# Nanobody variants against a RidA family protein

Target, a RidA family protein: MRTIRTDRAPEAIGPYSQAIVAGNLVFTAGQIPLDPATGELVQGDVAAQTERVIENLRAILEAAGSSLTKVVKTTVFLADMNDFAAMNEVYARYFGDHRPARSTVQAARLPRDVRVEIEAVAVLD

Starting nanobody, numbered sequentially along the chain: QLQLVESGGGLVQAGGSMRLSCAASRNIEDYITGWHRQAPGKQRELVAKIGERKIYYADSVKGRFTISRDNTKNTVYLQMNSLKVEDTAVYYCAAANPKSPPEYWGQGTQVTVSS

Computed backbone of the complex, before any changes:
Amino acid sequence: MRTIRTDRAPEAIGPYSQAIVAGNLVFTAGQIPLDPATGELVQGDVAAQTERVIENLRAILEAAGSSLTKVVKTTVFLADMNDFAAMNEVYARYFGDHRPARSTVQAARLPRDVRVEIEAVAVLD
Amino acid sequence: QLQLVESGGGLVQAGGSMRLSCAASRNIEDYITGWHRQAPGKQRELVAKIGERKIYYADSVKGRFTISRDNTKNTVYLQMNSLKVEDTAVYYCAAANPKSPPEYWGQGTQVTVSS
């Protein structure tokens, strides 16, 4: 197993890694819309938050030797399912061509009361 | 509960140096820890913070202040060099996890820089 760490994504504070490589698979920690440089939440609506989350995933995947186009599974956690359309519009700009498998669910509560959290599984080839 | 106690403040002449310490009552590895300051009549402002290895500085202190931390002693340090009168403030130690709502704060230590 290989631990992934990059300064281009929010630091993993606590007993976890930004991502783990196991065999040919990369498993990311769930990303919330933290600014990688400051560790602060970005301002904005669910669309802005979704964009920040996916860019955090991109940075982690690239540090692992993968990319957004190599993602095979996402899990999207929303604070409110009524935000689905706004989240999905942004998501489609990043994933619309290669279309990973996806679960989307409403959580009872998300860290820091963010509107969206996303985790990803990707391949290394 | 996490308790934070600052020490090391006092009076220093401009151009001088001072080291602040912040002792935590328990393990700080699950927190971003750091220092804020508040001058009289002003809002509290971030000075520096340190996570596992990533460090952030306010522009006004870059190159003059160094934050560090020793997880085995549960202590955060702020080395302040080339002090200016503008650095006069109460300095507060803070700790927060980026995914958890409670922030923890010390009671503060006064730093006074005389010309």

All structures and outcomes described here are computed predictions, and none has been checked by experiment.

## R53->K

Replacing R53 in the binder's CDR2 with lysine gave much lower predicted affinity than the starting design. The arginine had rested against target R5, despite their shared charge, and made a backbone hydrogen bond to target E11. The lysine design could not be placed reliably on the target, suggesting that positive charge alone did not substitute for arginine's broad guanidinium group. The starting design remained the template for the next mutation.

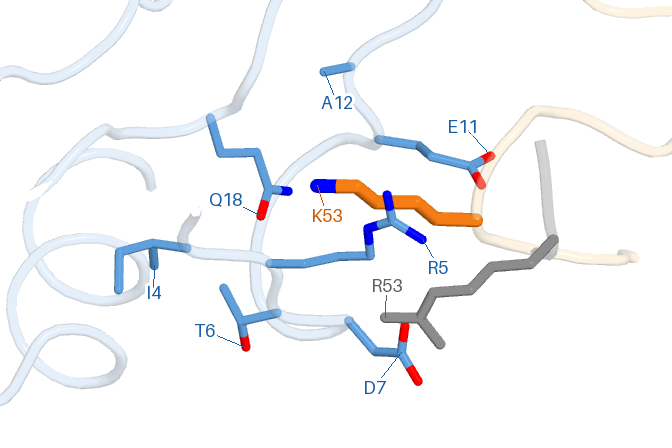
R53->K laid onto the template's pose, with the old side chain gray, the new one orange and target residues, including R5, D7 and E11, blue. Only one of the repeated predictions is pictured each time, with dashes for its possible hydrogen bonds; the text goes by what most predictions agree on, which may be fewer bonds.

## P101->V

The CDR3 mutation P101->V was far superior by the score. Proline had only grazed target R109, whereas valine packed against it. New packing also appeared between binder L46 and target T38, binder A96 and target R112, and binder K99 and target Y16. In exchange, binder K49 and K54 lost hydrogen bonds to the target backbone at T38 and A9, respectively, and K54 stopped packing against target D7.

Removing proline's ring may have let CDR3 settle into a better fit. This design became the template.

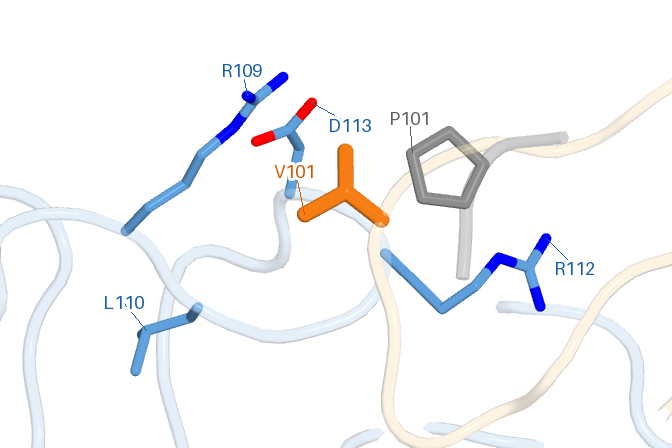
P101->V beside target R109, L110, R112 and D113.

## S100->G

Glycine in place of CDR3 residue S100 was predicted to be very harmful. Serine had formed a main-chain hydrogen bond with the backbone of target R112, and the glycine design had no dependable binding geometry. Glycine can make the same bond in principle, so its extra flexibility may have unsettled the loop.

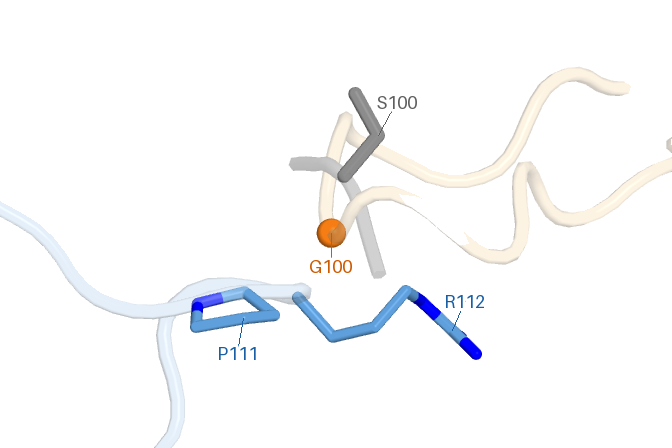
S100->G superimposed on the template's pose near target P111 and R112.

## A96->F

At the base of CDR3, A96->F left predicted affinity about the same. Phenylalanine lay against target R112, as alanine had. Binder K54 regained its packing with target D7, while binder L46 lost its packing with target T38, and binder E103 no longer sat near the like-charged target E40. The site apparently had room for a ring but drew no net benefit from it, and A96 was retained.

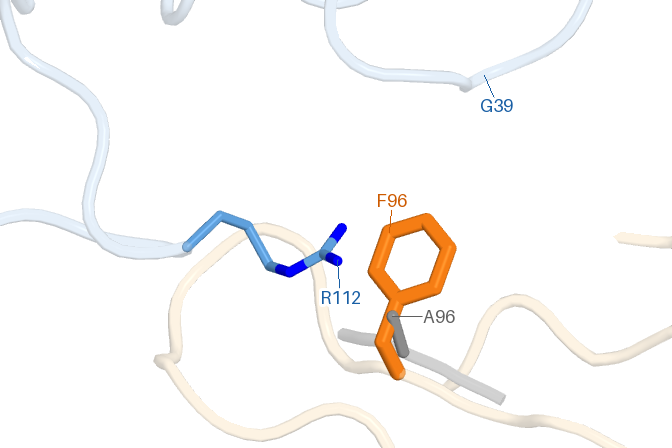
A96->F with target G39 and R112.

## E52->K

Predicted affinity was much lower after the CDR2 charge reversal E52->K. The glutamate had made a backbone hydrogen bond to target E11 while holding its negative charge near that same residue. Lysine might have been expected to relieve the repulsion, yet no credible complex emerged. The nearby charges alone did not explain the result.

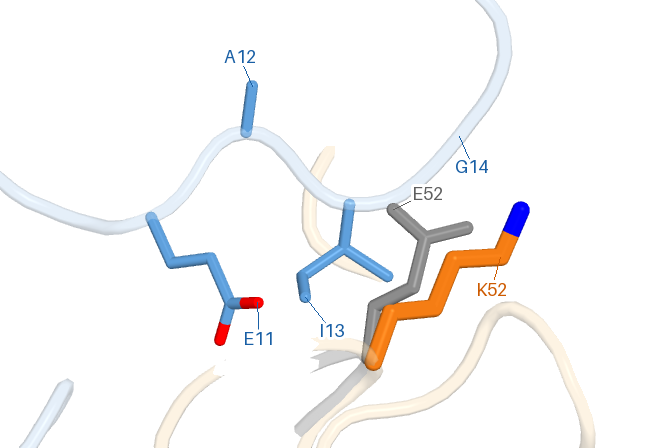
E52->K overlaid on the template's pose beside target E11, A12, I13 and G14.

## K99->Y

The design carrying K99->Y in CDR3 was far inferior by the score. Lysine had lain along target Y16 and donated a hydrogen bond to the backbone of target G30. With tyrosine, the binder's placement became uncertain. A rigid ring probably could not follow the path of a slender chain ending in an amine.

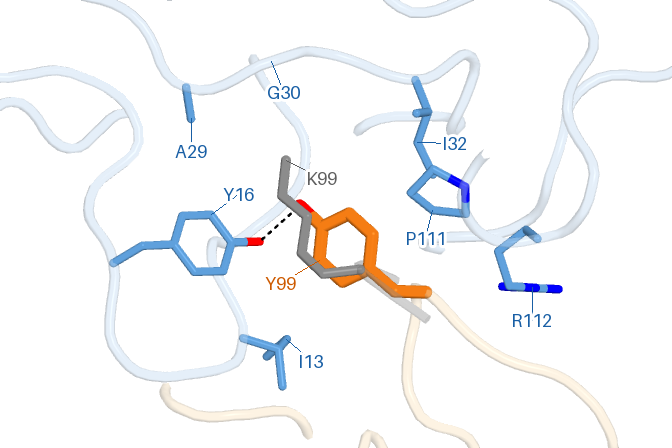
K99->Y among target residues including Y16, G30, I32 and P111.

## V101->I

Enlarging CDR3 residue V101 to isoleucine lowered predicted affinity sharply. Isoleucine kept valine's packing against target R109 and also reached target P111, R112 and D113, while binder K99 gained a salt bridge to target E117. Binder A96, however, lost its packing against target R112. The extra bulk may have shifted the loop unfavorably, although the contacts did not account for so large a drop.

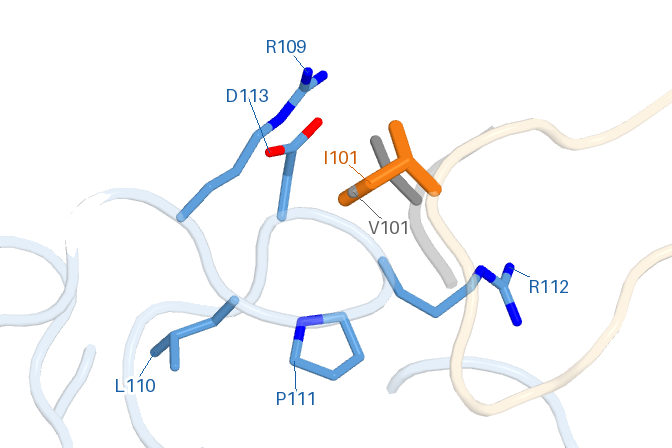
V101->I alongside the target segment from R109 to D113.

## Y31->W

In CDR1, Y31->W was predicted to be strongly harmful. Both tyrosine and tryptophan made only marginal contact with target I13, so the interface offered no explanation. One possibility is that the larger ring disturbed the binder's own loop conformation.

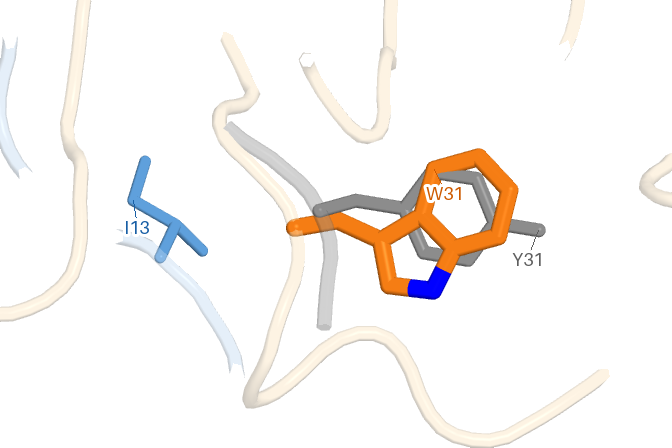
Y31->W near target I13.

## V101->T

Threonine at CDR3 position 101 was inferior to valine by the score. It only skimmed target R109, R112 and D113, where valine had packed against R109. Binder A96 and K99 lost their packing with target R112 and Y16, respectively, and binder S100 lost its backbone bond to R112.

Hydrogen bonds from binder K49 to target T38 and from binder P98 to target R112 returned, as did packing between binder K54 and target D7, but these did not compensate. Since threonine resembles valine with a hydroxyl replacing one methyl, the position appeared to prefer a nonpolar surface.

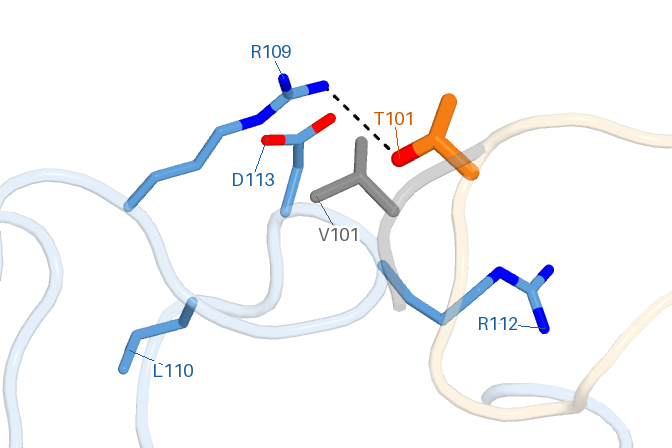
V101->T with target R109, L110, R112 and D113.

## P98->Q

The CDR3 mutation P98->Q gave far lower predicted affinity. Proline had sat against the hydrophobic side chain of target I13, and the glutamine design found no well-defined position on the target. A flexible, polar residue probably sacrificed both that nonpolar contact and a useful restraint on the loop.

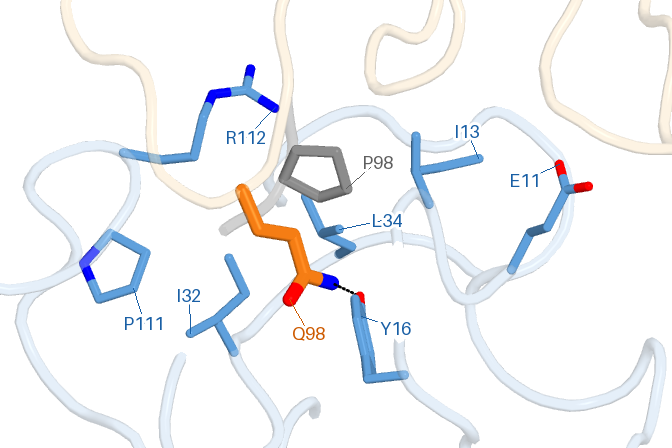
P98->Q amid target residues including I13, Y16, L34 and R112.

## K99->V

Valine at CDR3 position 99 was predicted to be highly harmful. No trustworthy complex was obtained, and such a short side chain would be unlikely to reproduce lysine's packing against target Y16 or its hydrogen bond to target G30. Together with the tyrosine result, this suggested a need for both flexible reach and a terminal amine.

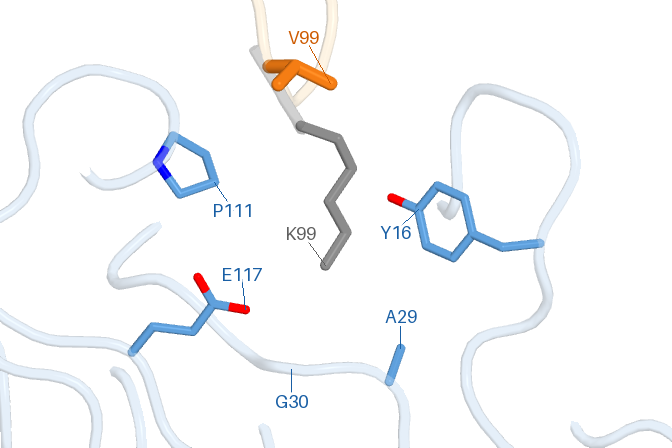
K99->V near target Y16, A29, G30, P111 and E117.

## E29->I

Predicted affinity was higher with E29->I in CDR1. Neither glutamate nor isoleucine did more than brush target I13, so direct contacts did not explain the gain. Removing a negative charge or altering the loop's preferred shape may have helped indirectly. The E29->I/P101->V design became the template.

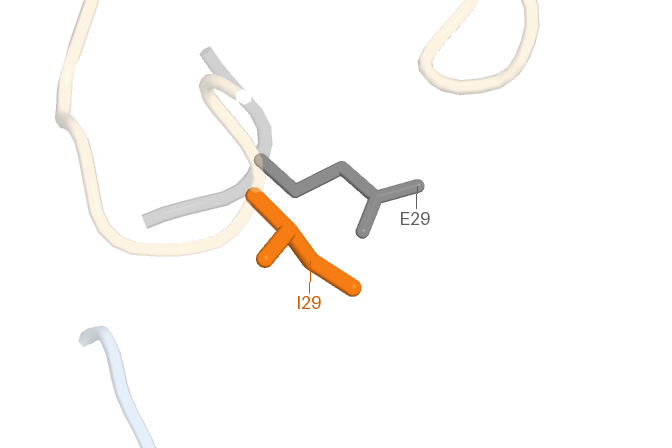
E29->I, with no target residue close enough to be drawn.

## K49->Q

The CDR2 mutation K49->Q was far inferior to the new template by the score. Lysine had both packed against target E40 and formed a salt bridge with it. The glutamine design lacked a reliable bound arrangement. Because a neutral amide cannot replace an ion pair, the result suggested that this charge pairing helped anchor the binder.

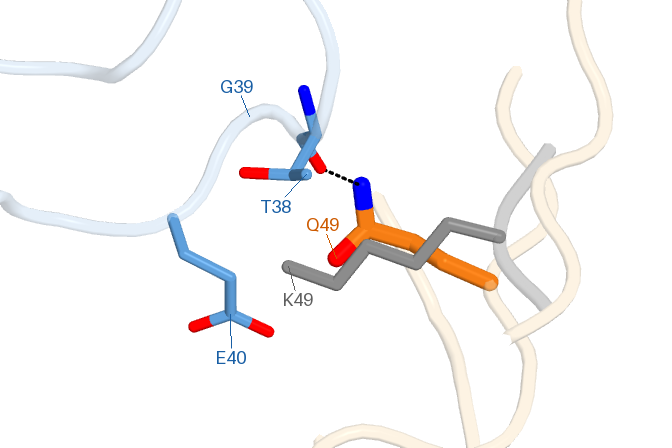
K49->Q beside target T38, G39 and E40.

## S100->Y

With tyrosine replacing S100 in CDR3, predicted affinity was much lower. The template's backbone had been hydrogen-bonded here to that of target R112, but the mutant could not be positioned with any certainty. A bulky ring may have prevented the two backbones from approaching. Given that glycine also fared poorly, serine seemed to offer small size without excessive flexibility.

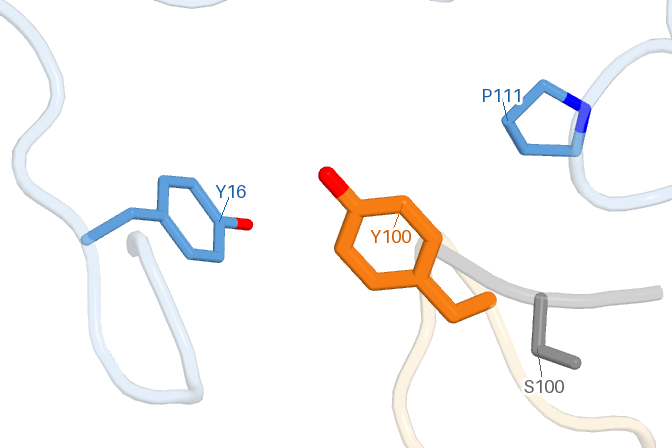
S100->Y with target Y16 and P111.

## Y56->L

Exchanging CDR2 residue Y56 for leucine was predicted to do substantial harm. The tyrosine had leaned on target T38, and without it the modelled binding mode was unclear. Leucine is hydrophobic, but it probably lacked the reach and flat face needed to cover this target loop.

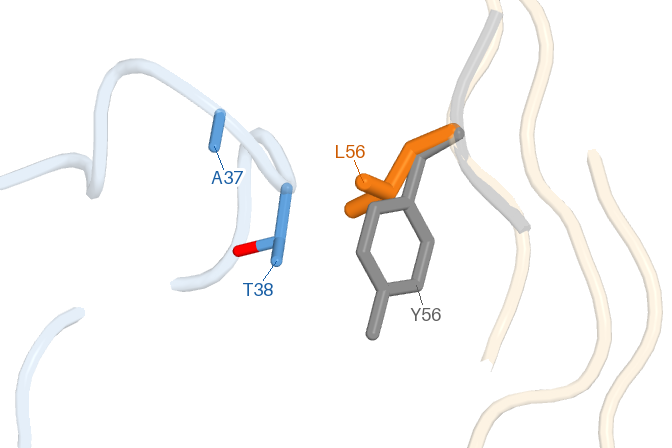
Y56->L placed on the template's pose next to target A37 and T38.

## E52->R

Arginine at CDR2 position 52 was far inferior by the score. The backbone hydrogen bond to target E11 survived, the like-charge pairing with E11 disappeared, and binder P98 gained packing against target L34. These seemingly favorable changes left the loss unexplained. Both lysine and arginine had now done badly here, perhaps because glutamate balanced the binder's adjacent R53 and K54.

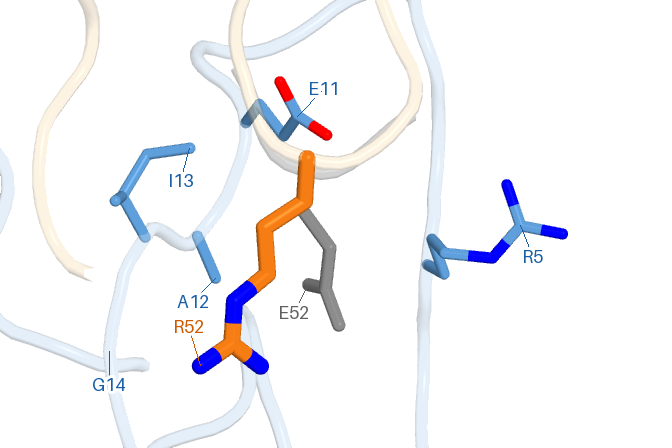
E52->R near target R5, E11, A12, I13 and G14.

## I32->Y

The binder's CDR1 mutation I32->Y was predicted to be helpful. In the template, isoleucine had made only glancing contact with target I13, T38 and G39. Tyrosine packed against I13 and G39 and formed a hydrogen bond to the backbone of target E11. Its ring plausibly filled the space between the two target loops while bringing a hydroxyl within reach of the main chain. The mutation was kept.

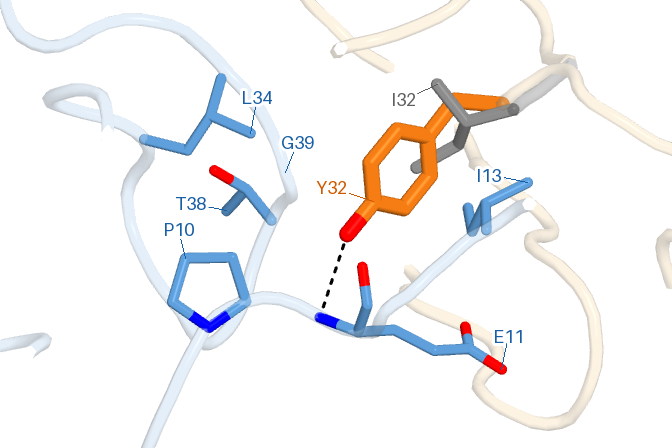
Binder I32->Y among target residues including E11, I13, T38 and G39.

## E29->I/I32->Y/P101->V

The best design overall combined E29->I/I32->Y/P101->V. Its predicted affinity was much higher than that of the starting nanobody, and its interface was modelled with confidence.

Final sequence: QLQLVESGGGLVQAGGSMRLSCAASRNIIDYYTGWHRQAPGKQRELVAKIGERKIYYADSVKGRFTISRDNTKNTVYLQMNSLKVEDTAVYYCAAANPKSVPEYWGQGTQVTVSS

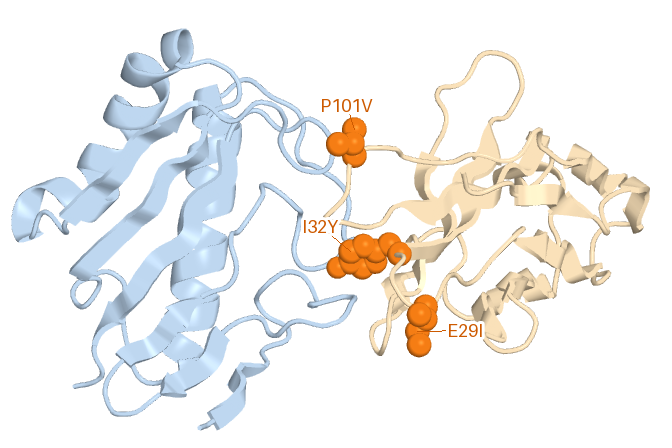
The final complex, with the target pale blue, the binder pale orange and the side chains of E29->I/I32->Y/P101->V as orange spheres.

The predictions favored a binder that gripped the target's loops through backbone hydrogen bonds and closely fitted packing. In CDR3, this meant P98 against target I13, a long lysine at 99 reaching target Y16 and G30, and a small serine at 100 pairing with the backbone of target R112. Position 101 did best with a compact, nonpolar valine against target R109, while position 96 accepted either alanine or phenylalanine.

In CDR2, the predictions favored a positive K49 opposite target E40, an aromatic Y56 on target T38, and the E52, R53 and K54 stretch bonding through its backbone to target E11. In CDR1, they preferred tyrosine at 32 for both packing and hydrogen bonding and, for less clear reasons, isoleucine at 29 and tyrosine at 31.

They argued against reversing the charge at binder position 52, neutralizing 49, shortening 53 to lysine, removing the ring at 56, replacing residues 98 to 100, or adding bulk at 31 or 101. Extra contacts and apparently better charge matching did not by themselves ensure higher predicted affinity.